# Fitting a minibinder to a Chloroflexota globin

A tyrosine stands out on the helical surface of the target, a globin domain-containing protein from Chloroflexota. Its ring offers a face for packing and its hydroxyl a partner for hydrogen bonds, amid leucines, isoleucines, histidines and charged residues.

Target sequence: MITITNKQKILLHYTLLHLDQEQVGKIFYDHVLVVMPHFRVHFKDLKLQQHRFVSFLIKIIHTLDEPEKLQVVLRELTQQHTHLSLKPAHFNKMGDALIVSLEEVLGDKYTPEIGDAWRALYHSIAEVMLSQV

Starting minibinder, 72 residues: SSLTEEEIFERAKEEYKEDYGEDADDITQEDVEELKKMFGDEFVEAYDKGEISDKLLKIIYFYNYFLLLLNQ

Here is the predicted structure of the unmutated complex.
Amino acid sequence: MITITNKQKILLHYTLLHLDQEQVGKIFYDHVLVVMPHFRVHFKDLKLQQHRFVSFLIKIIHTLDEPEKLQVVLRELTQQHTHLSLKPAHFNKMGDALIVSLEEVLGDKYTPEIGDAWRALYHSIAEVMLSQV
Amino acid sequence: SSLTEEEIFERAKEEYKEDYGEDADDITQEDVEELKKMFGDEFVEAYDKGEISDKLLKIIYFYNYFLLLLNQ
């Protein structure tokens, strides 16, 4: 179950307006591969993976108010990643990479409240993905 | 073969109307660019003061449709 306040939902939508999608995807995967370099074998087309990551974020945020659709999206995400055998430590590192990426892309537009909204979203996604593995 | 950003912007109005049952015809690219000038602190402060208008929220939610189409 995703626990995200109405204020946090609005901040997530607001963030998307300011986010350079290509830049955040590239920076996120750059950080992920520094911390978890063995995952590179799973990313044969890195540009495609960057694009898919960003597209999933947009779709997840779009469906926050439609729980049944959101569950379908998260289930599909989980099934696409079962071969990676992701563990809690992997999700922690990926979450940190996401927040650093947002700070870098948003610059002066980043606020602690935006960071809290993205952490709440990320923790909720990770909880669902870990529960279905 | 690919649509321009302007064509995607107008197509997103159709998608918004289908889901929300109301027109986004009053939203312009200028409205989006004006919203982009606001810093994060300003937005959070305006939200906390109850100063985020219904039109501003509509622009923010509409933009998500534009992004969905743009990233297909």

That tyrosine, target Tyr14, hydrogen-bonds to the backbone of the loop between the binder's second and third helices, while the binder's fourth helix stretches from target Ile10 to Ile58. All structures and binding changes here come from a computational assessment of each variant's interface, and none is measured.

Each round makes one substitution in the incumbent, the best binder so far.

## Round 1: Val44 to Lys

Problem: Would Val44 to Lys make the binder better?

Solution: Probably not; it looks far worse. In the third helix, Val44 rests against target Glu113. Lysine might seem a natural partner for that acid, but the variant cannot be placed reliably on the target. The spot may need a compact, nonpolar side chain.

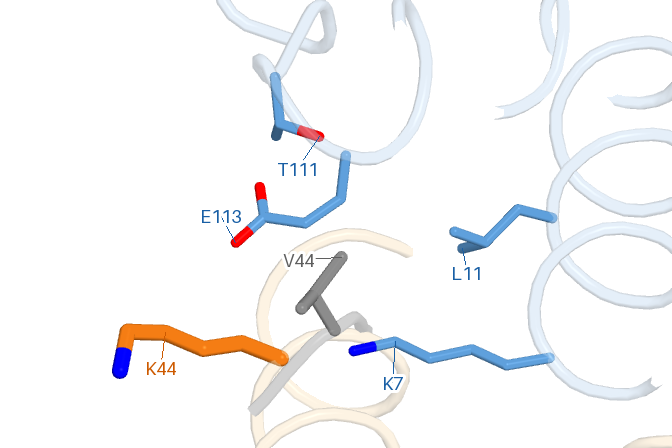
Val44 (gray) to Lys (orange), overlaid on the earlier pose, with target Lys7, Leu11, Thr111 and Glu113 in blue. Here and below, any dashes link polar atoms that lie close in one sampled model; a bond that most other predictions lack is treated as absent in the text.

## Round 2: Asn64 to Ala

Problem: Assess whether Asn64 to Ala damages binding to the target.

Solution: It doesn't; predicted binding improves. Asn64, in the fourth helix, presses against target His13, Leu16 and His62, which alanine only brushes. Binder Tyr63 gains contact with target Leu16, while binder Ile60 loses target Tyr14. Alanine favors helices and may avoid the cost of burying a polar amide. Ala64 joins the incumbent.

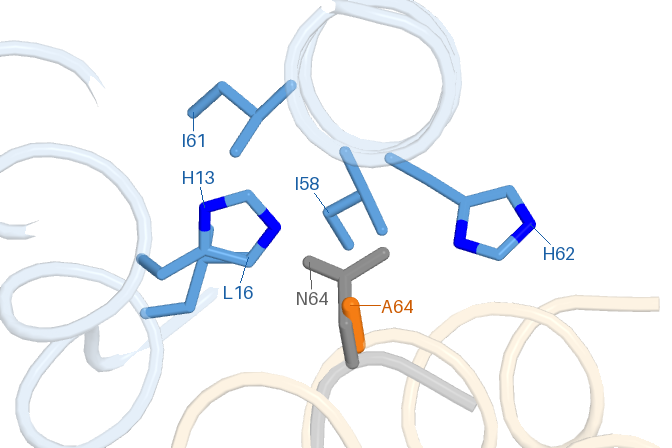
Asn64 to Ala, with target His13, Leu16, Ile58, Ile61 and His62.

## Round 3: Met38 to His

Problem: Describe the predicted binding consequence of Met38 to His.

Solution: Decline, and a steep one. The backbone of loop residue Met38 hydrogen-bonds to target Tyr14 and Lys109; with histidine, no dependable arrangement of the complex emerges. Histidine has the same backbone groups, so these bonds alone do not explain the loss, though its ring might distort the loop.

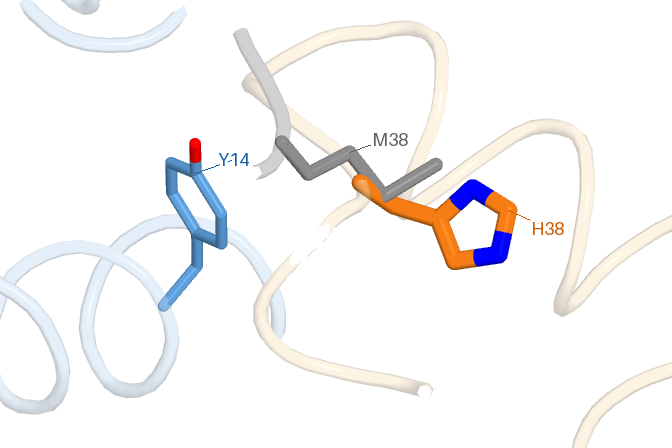
Met38 to His, beside target Tyr14.

## Round 4: Val32 to Glu

Problem: Would Val32 to Glu improve the binder?

Solution: Probably not; it looks much worse. Val32, in the second helix, only grazes target Leu17, yet the glutamate variant's position on the target is uncertain. So slight a contact explains little. A charge here could unsettle the binder's own packing.

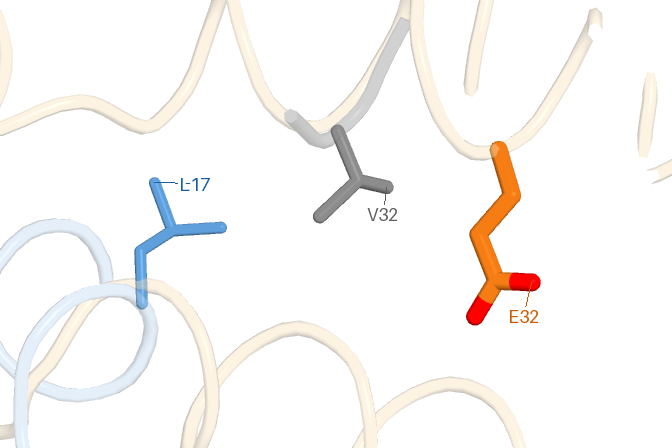
Val32 to Glu, overlaid on the earlier pose, near target Leu17.

## Round 5: Phe39 to Ser

Problem: Assess whether Phe39 to Ser harms binding.

Solution: It doesn't; binding is predicted to improve. In the incumbent's loop, Phe39 lies against target Asp108. Serine keeps that contact, and the backbones of binder Ser39 and Gly40 gain hydrogen bonds to target Tyr14. A small polar residue may suit the charged neighbor and let the loop settle. Ser39 is carried forward.

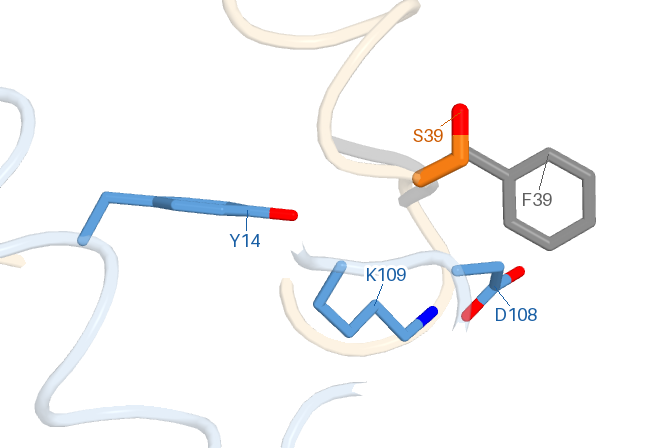
Phe39 to Ser, with target Tyr14, Asp108 and Lys109.

## Round 6: Gly40 to Tyr

Problem: What is Gly40 to Tyr expected to do to binding?

Solution: Weaken it. Gly40 opens the third helix, its backbone hydrogen-bonded to target Tyr14 and the backbone of target Asp108. Tyrosine exchanges these bonds for broad packing, including target Tyr14, Leu106 and Ile114, and a hydrogen bond to target His18. Binder Lys36 and Met38 also lose their backbone bonds to target Lys109. The added surface apparently cannot repay the lost backbone fit.

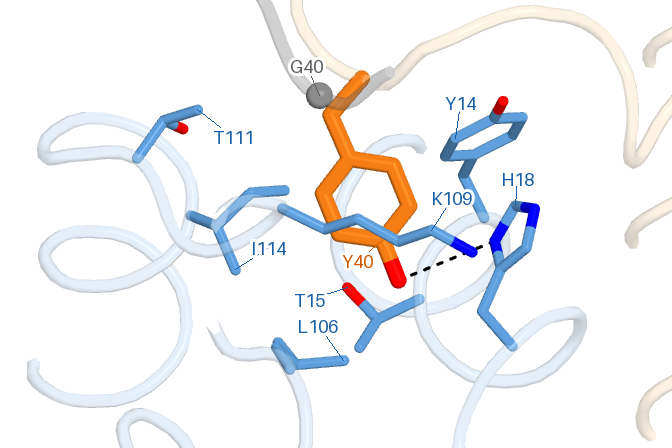
Gly40 to Tyr, among target residues including Tyr14, His18, Leu106, Lys109 and Ile114.

## Round 7: Leu68 to Asp

Problem: Would Leu68 to Asp make the binder better?

Solution: Probably not; it looks about unchanged. Leu68, late in the fourth helix, leans on target Ile58, Lys59 and His62. Aspartate keeps the histidine contact, loses the isoleucine and forms a salt bridge with the lysine. Charge pairing may roughly offset the lost packing. The incumbent keeps Leu68.

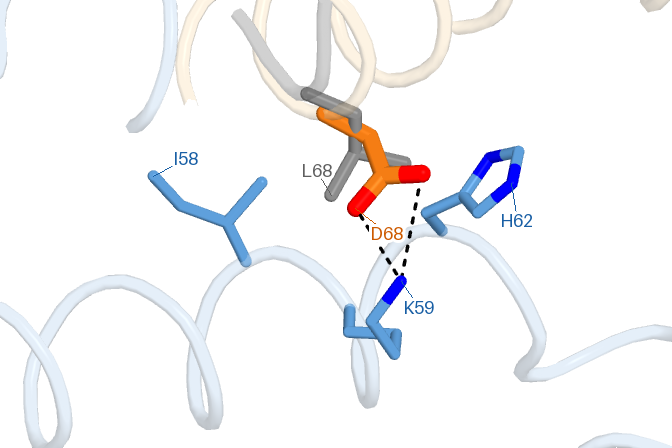
Leu68 to Asp, facing target Ile58, Lys59 and His62.

## Round 8: Ile60 to Val

Problem: Assess whether Ile60 to Val damages binding.

Solution: It doesn't; modelled binding improves. Valine is one carbon smaller but preserves this fourth-helix position's contacts with target His13 and Leu17. Elsewhere, binder Tyr20 gains hydrogen bonds to target His62 and Glu66, and binder Asp19 no longer sits close to that glutamate's like charge. Binder Tyr61 loses contact with target Ile10, and binder Asn71 a backbone bond to target His51. The smaller side chain may allow a more favorable seating overall. Val60 enters the incumbent.

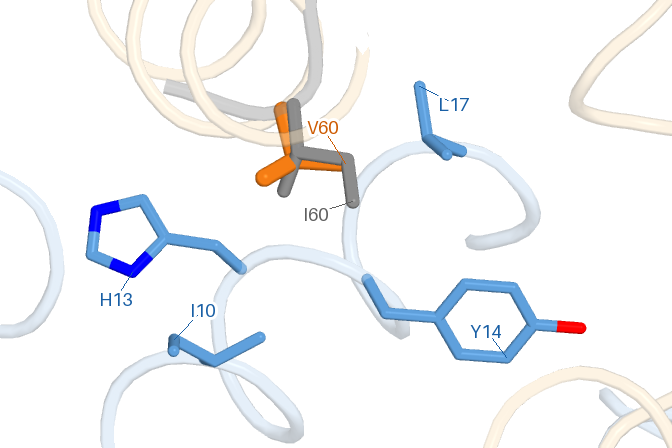
Ile60 to Val, with target Ile10, His13, Tyr14 and Leu17.

## Round 9: Asp48 to Val

Problem: Give a verdict on the predicted effect of Asp48 to Val on binding.

Solution: Decline. Asp48, in the third helix, forms a salt bridge with target Lys7, although it also lies near the negative target Glu113. Valine scarcely reaches the lysine, and binder Tyr20 loses its target contacts. The bridge seems to be worth more than relief from the repulsion.

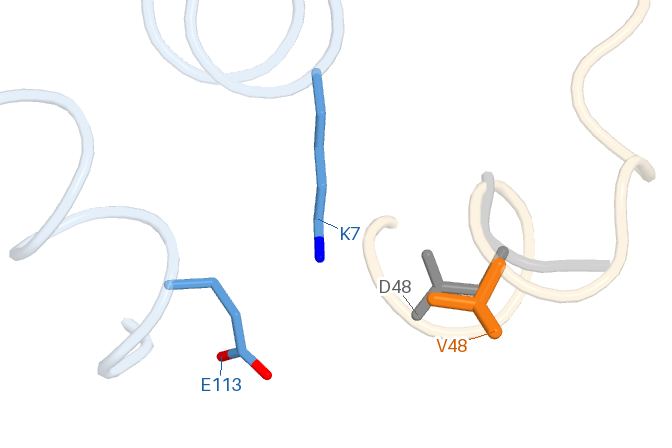
Asp48 to Val, near target Lys7 and Glu113.

## Round 10: Leu68 to Tyr

Problem: Would Leu68 to Tyr give a better binder?

Solution: Probably not; it looks worse. Tyrosine retains leucine's contacts with target Lys59 and His62 but loses target Ile58, and binder Tyr20 disengages. Aspartate also gives up that isoleucine, so the difference may be that the bulky ring brings no salt bridge in return.

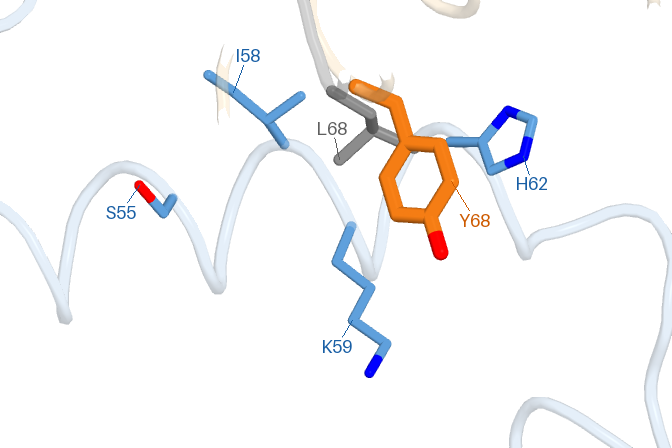
Leu68 to Tyr, with target Ser55, Ile58, Lys59 and His62.

## Round 11: Asp48 to Ser

Problem: Assess whether Asp48 to Ser impairs binding.

Solution: It does; predicted binding suffers. The salt bridge to target Lys7 gives way to a faint contact, and binder Tyr20 and Asn71 lose hydrogen bonds. Since polar serine and nonpolar valine both fall short, the negative charge is probably what matters.

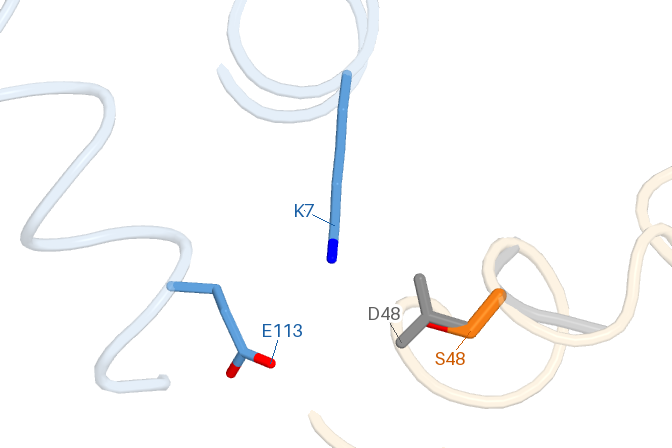
Asp48 to Ser, near target Lys7 and Glu113.

## Round 12: Leu67 to Lys

Problem: Describe the computed binding consequence of Leu67 to Lys.

Solution: Decline, by a wide margin. Leu67, in the fourth helix, nestles against target Leu16 and Ile58. Lysine leaves both and merely skims target Gln21, while the whole binder shifts. The likely cause is that this greasy patch cannot accommodate a charge.

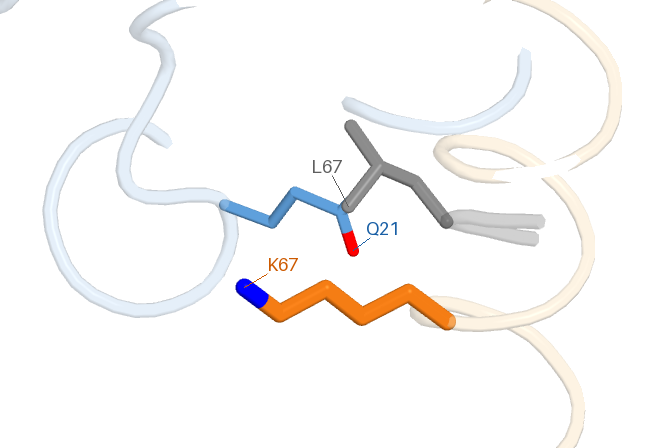
Leu67 to Lys, with the old binder overlaid on the new pose, near target Gln21.

## Round 13: Ile52 to Leu

Problem: Would Ile52 to Leu make the binder better?

Solution: Probably not; it looks much the same. Neither residue at this loop position touches the target consistently, and their chemistry is similar. Binder Tyr20 loses its contacts here too, at no evident cost, which cautions against blaming other declines on that loss alone. Ile52 stays.

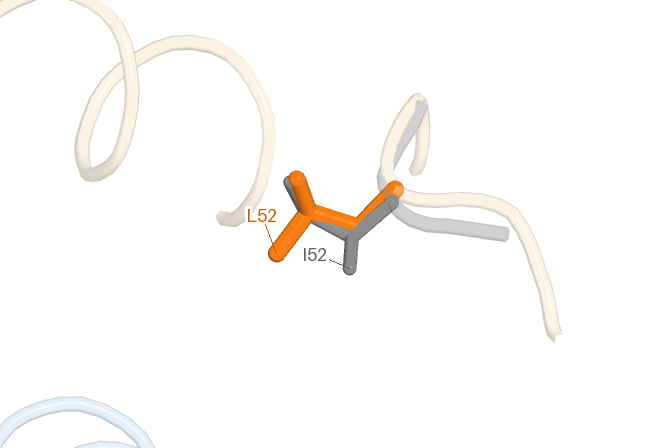
Ile52 to Leu, with no target residue close enough to draw.

## Round 14: Lys55 to Arg

Problem: Assess whether Lys55 to Arg damages binding.

Solution: It does; binding is expected to suffer. This fourth-helix position keeps its positive charge and makes no lasting contact with the target before or after. The contacts leave the result unexplained.

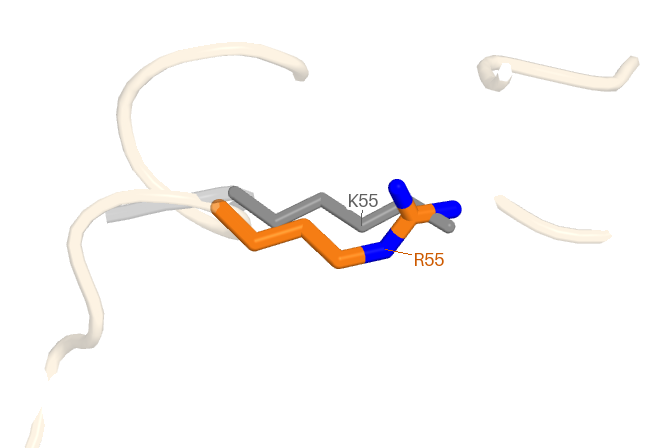
Lys55 to Arg, with no target residue within drawing range.

## Round 15: Tyr47 to Arg

Problem: Sum up the predicted effect of Tyr47 to Arg on binding.

Solution: Decline, and a large one. Tyr47, in the third helix, lies across target Lys7 and Ile10. Arginine touches target Ile10 and Leu11, hydrogen-bonds to the backbone of target Lys7 and pairs with target Glu113, while binder Tyr20 loses its contacts. The new polar bonds may not make up for replacing a rigid ring with a flexible, charged chain beside hydrophobic residues.

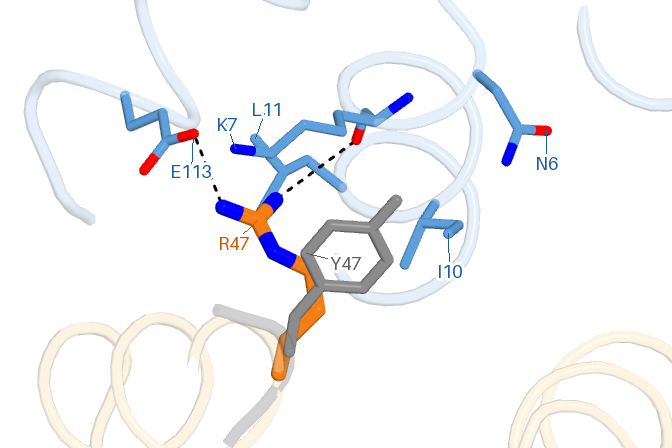
Tyr47 to Arg, with target Asn6, Lys7, Ile10, Leu11 and Glu113.

## Round 16: Leu67 to Thr

Problem: Would Leu67 to Thr improve the binder?

Solution: Probably not; it looks far worse. Where leucine covers target Leu16 and Ile58, threonine makes only glancing contact with target Leu16 and Gln21. Neighboring binder Leu68 also loses target Lys59. Threonine is uncharged, so lost hydrophobic packing is a better explanation than charge for the declines with both lysine and threonine.

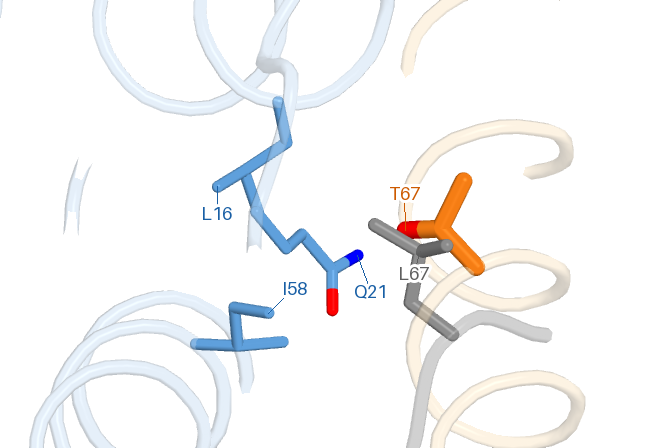
Leu67 to Thr, with target Leu16, Gln21 and Ile58.

## Asn64 to Ala, Phe39 to Ser and Ile60 to Val together

The best design is the incumbent from round 8, which carries these three substitutions. Its interface is modelled with confidence, and it is predicted to bind far better than the starting design.

Final sequence: SSLTEEEIFERAKEEYKEDYGEDADDITQEDVEELKKMSGDEFVEAYDKGEISDKLLKIVYFYAYFLLLLNQ

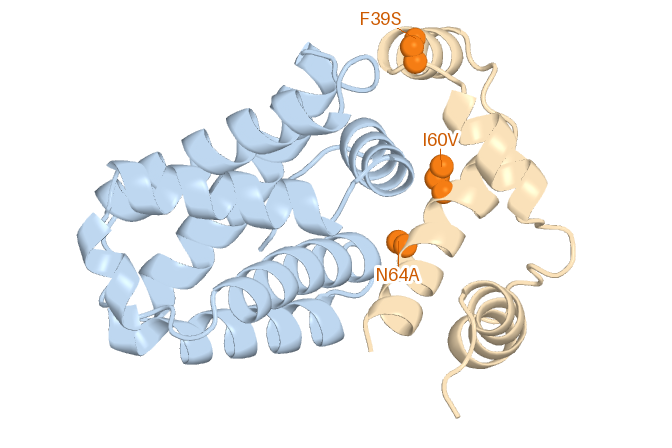
The final complex, with the target pale blue, the binder pale orange and side chains that differ from the start as orange spheres.

## What the target wants

The predictions favor hydrophobic anchors: leucine at binder position 67 against target Leu16 and Ile58, tyrosine at 47 against target Lys7 and Ile10, and valine at 44 beside target Leu11. Binder Leu35, Phe43, Leu57 and Tyr63 also cover nonpolar surface, though no round tests them. At binder position 48, an acid paired with target Lys7 is preferred, while position 68 accepts leucine or aspartate more readily than tyrosine.

They also favor small side chains where the binder comes close: alanine at 64, valine at 60, serine at 39 and glycine at 40. The last two appear to help the binder's backbone hydrogen-bond to target Tyr14, Asp108 and Lys109.

The computed results argue against shortening or charging binder Leu67, adding bulk at 40, and placing glutamate at 32, histidine at 38, lysine at 44 or arginine at 47 or 55. On this surface, they favor trimming selected side chains around intact anchors over reaching for extra contacts.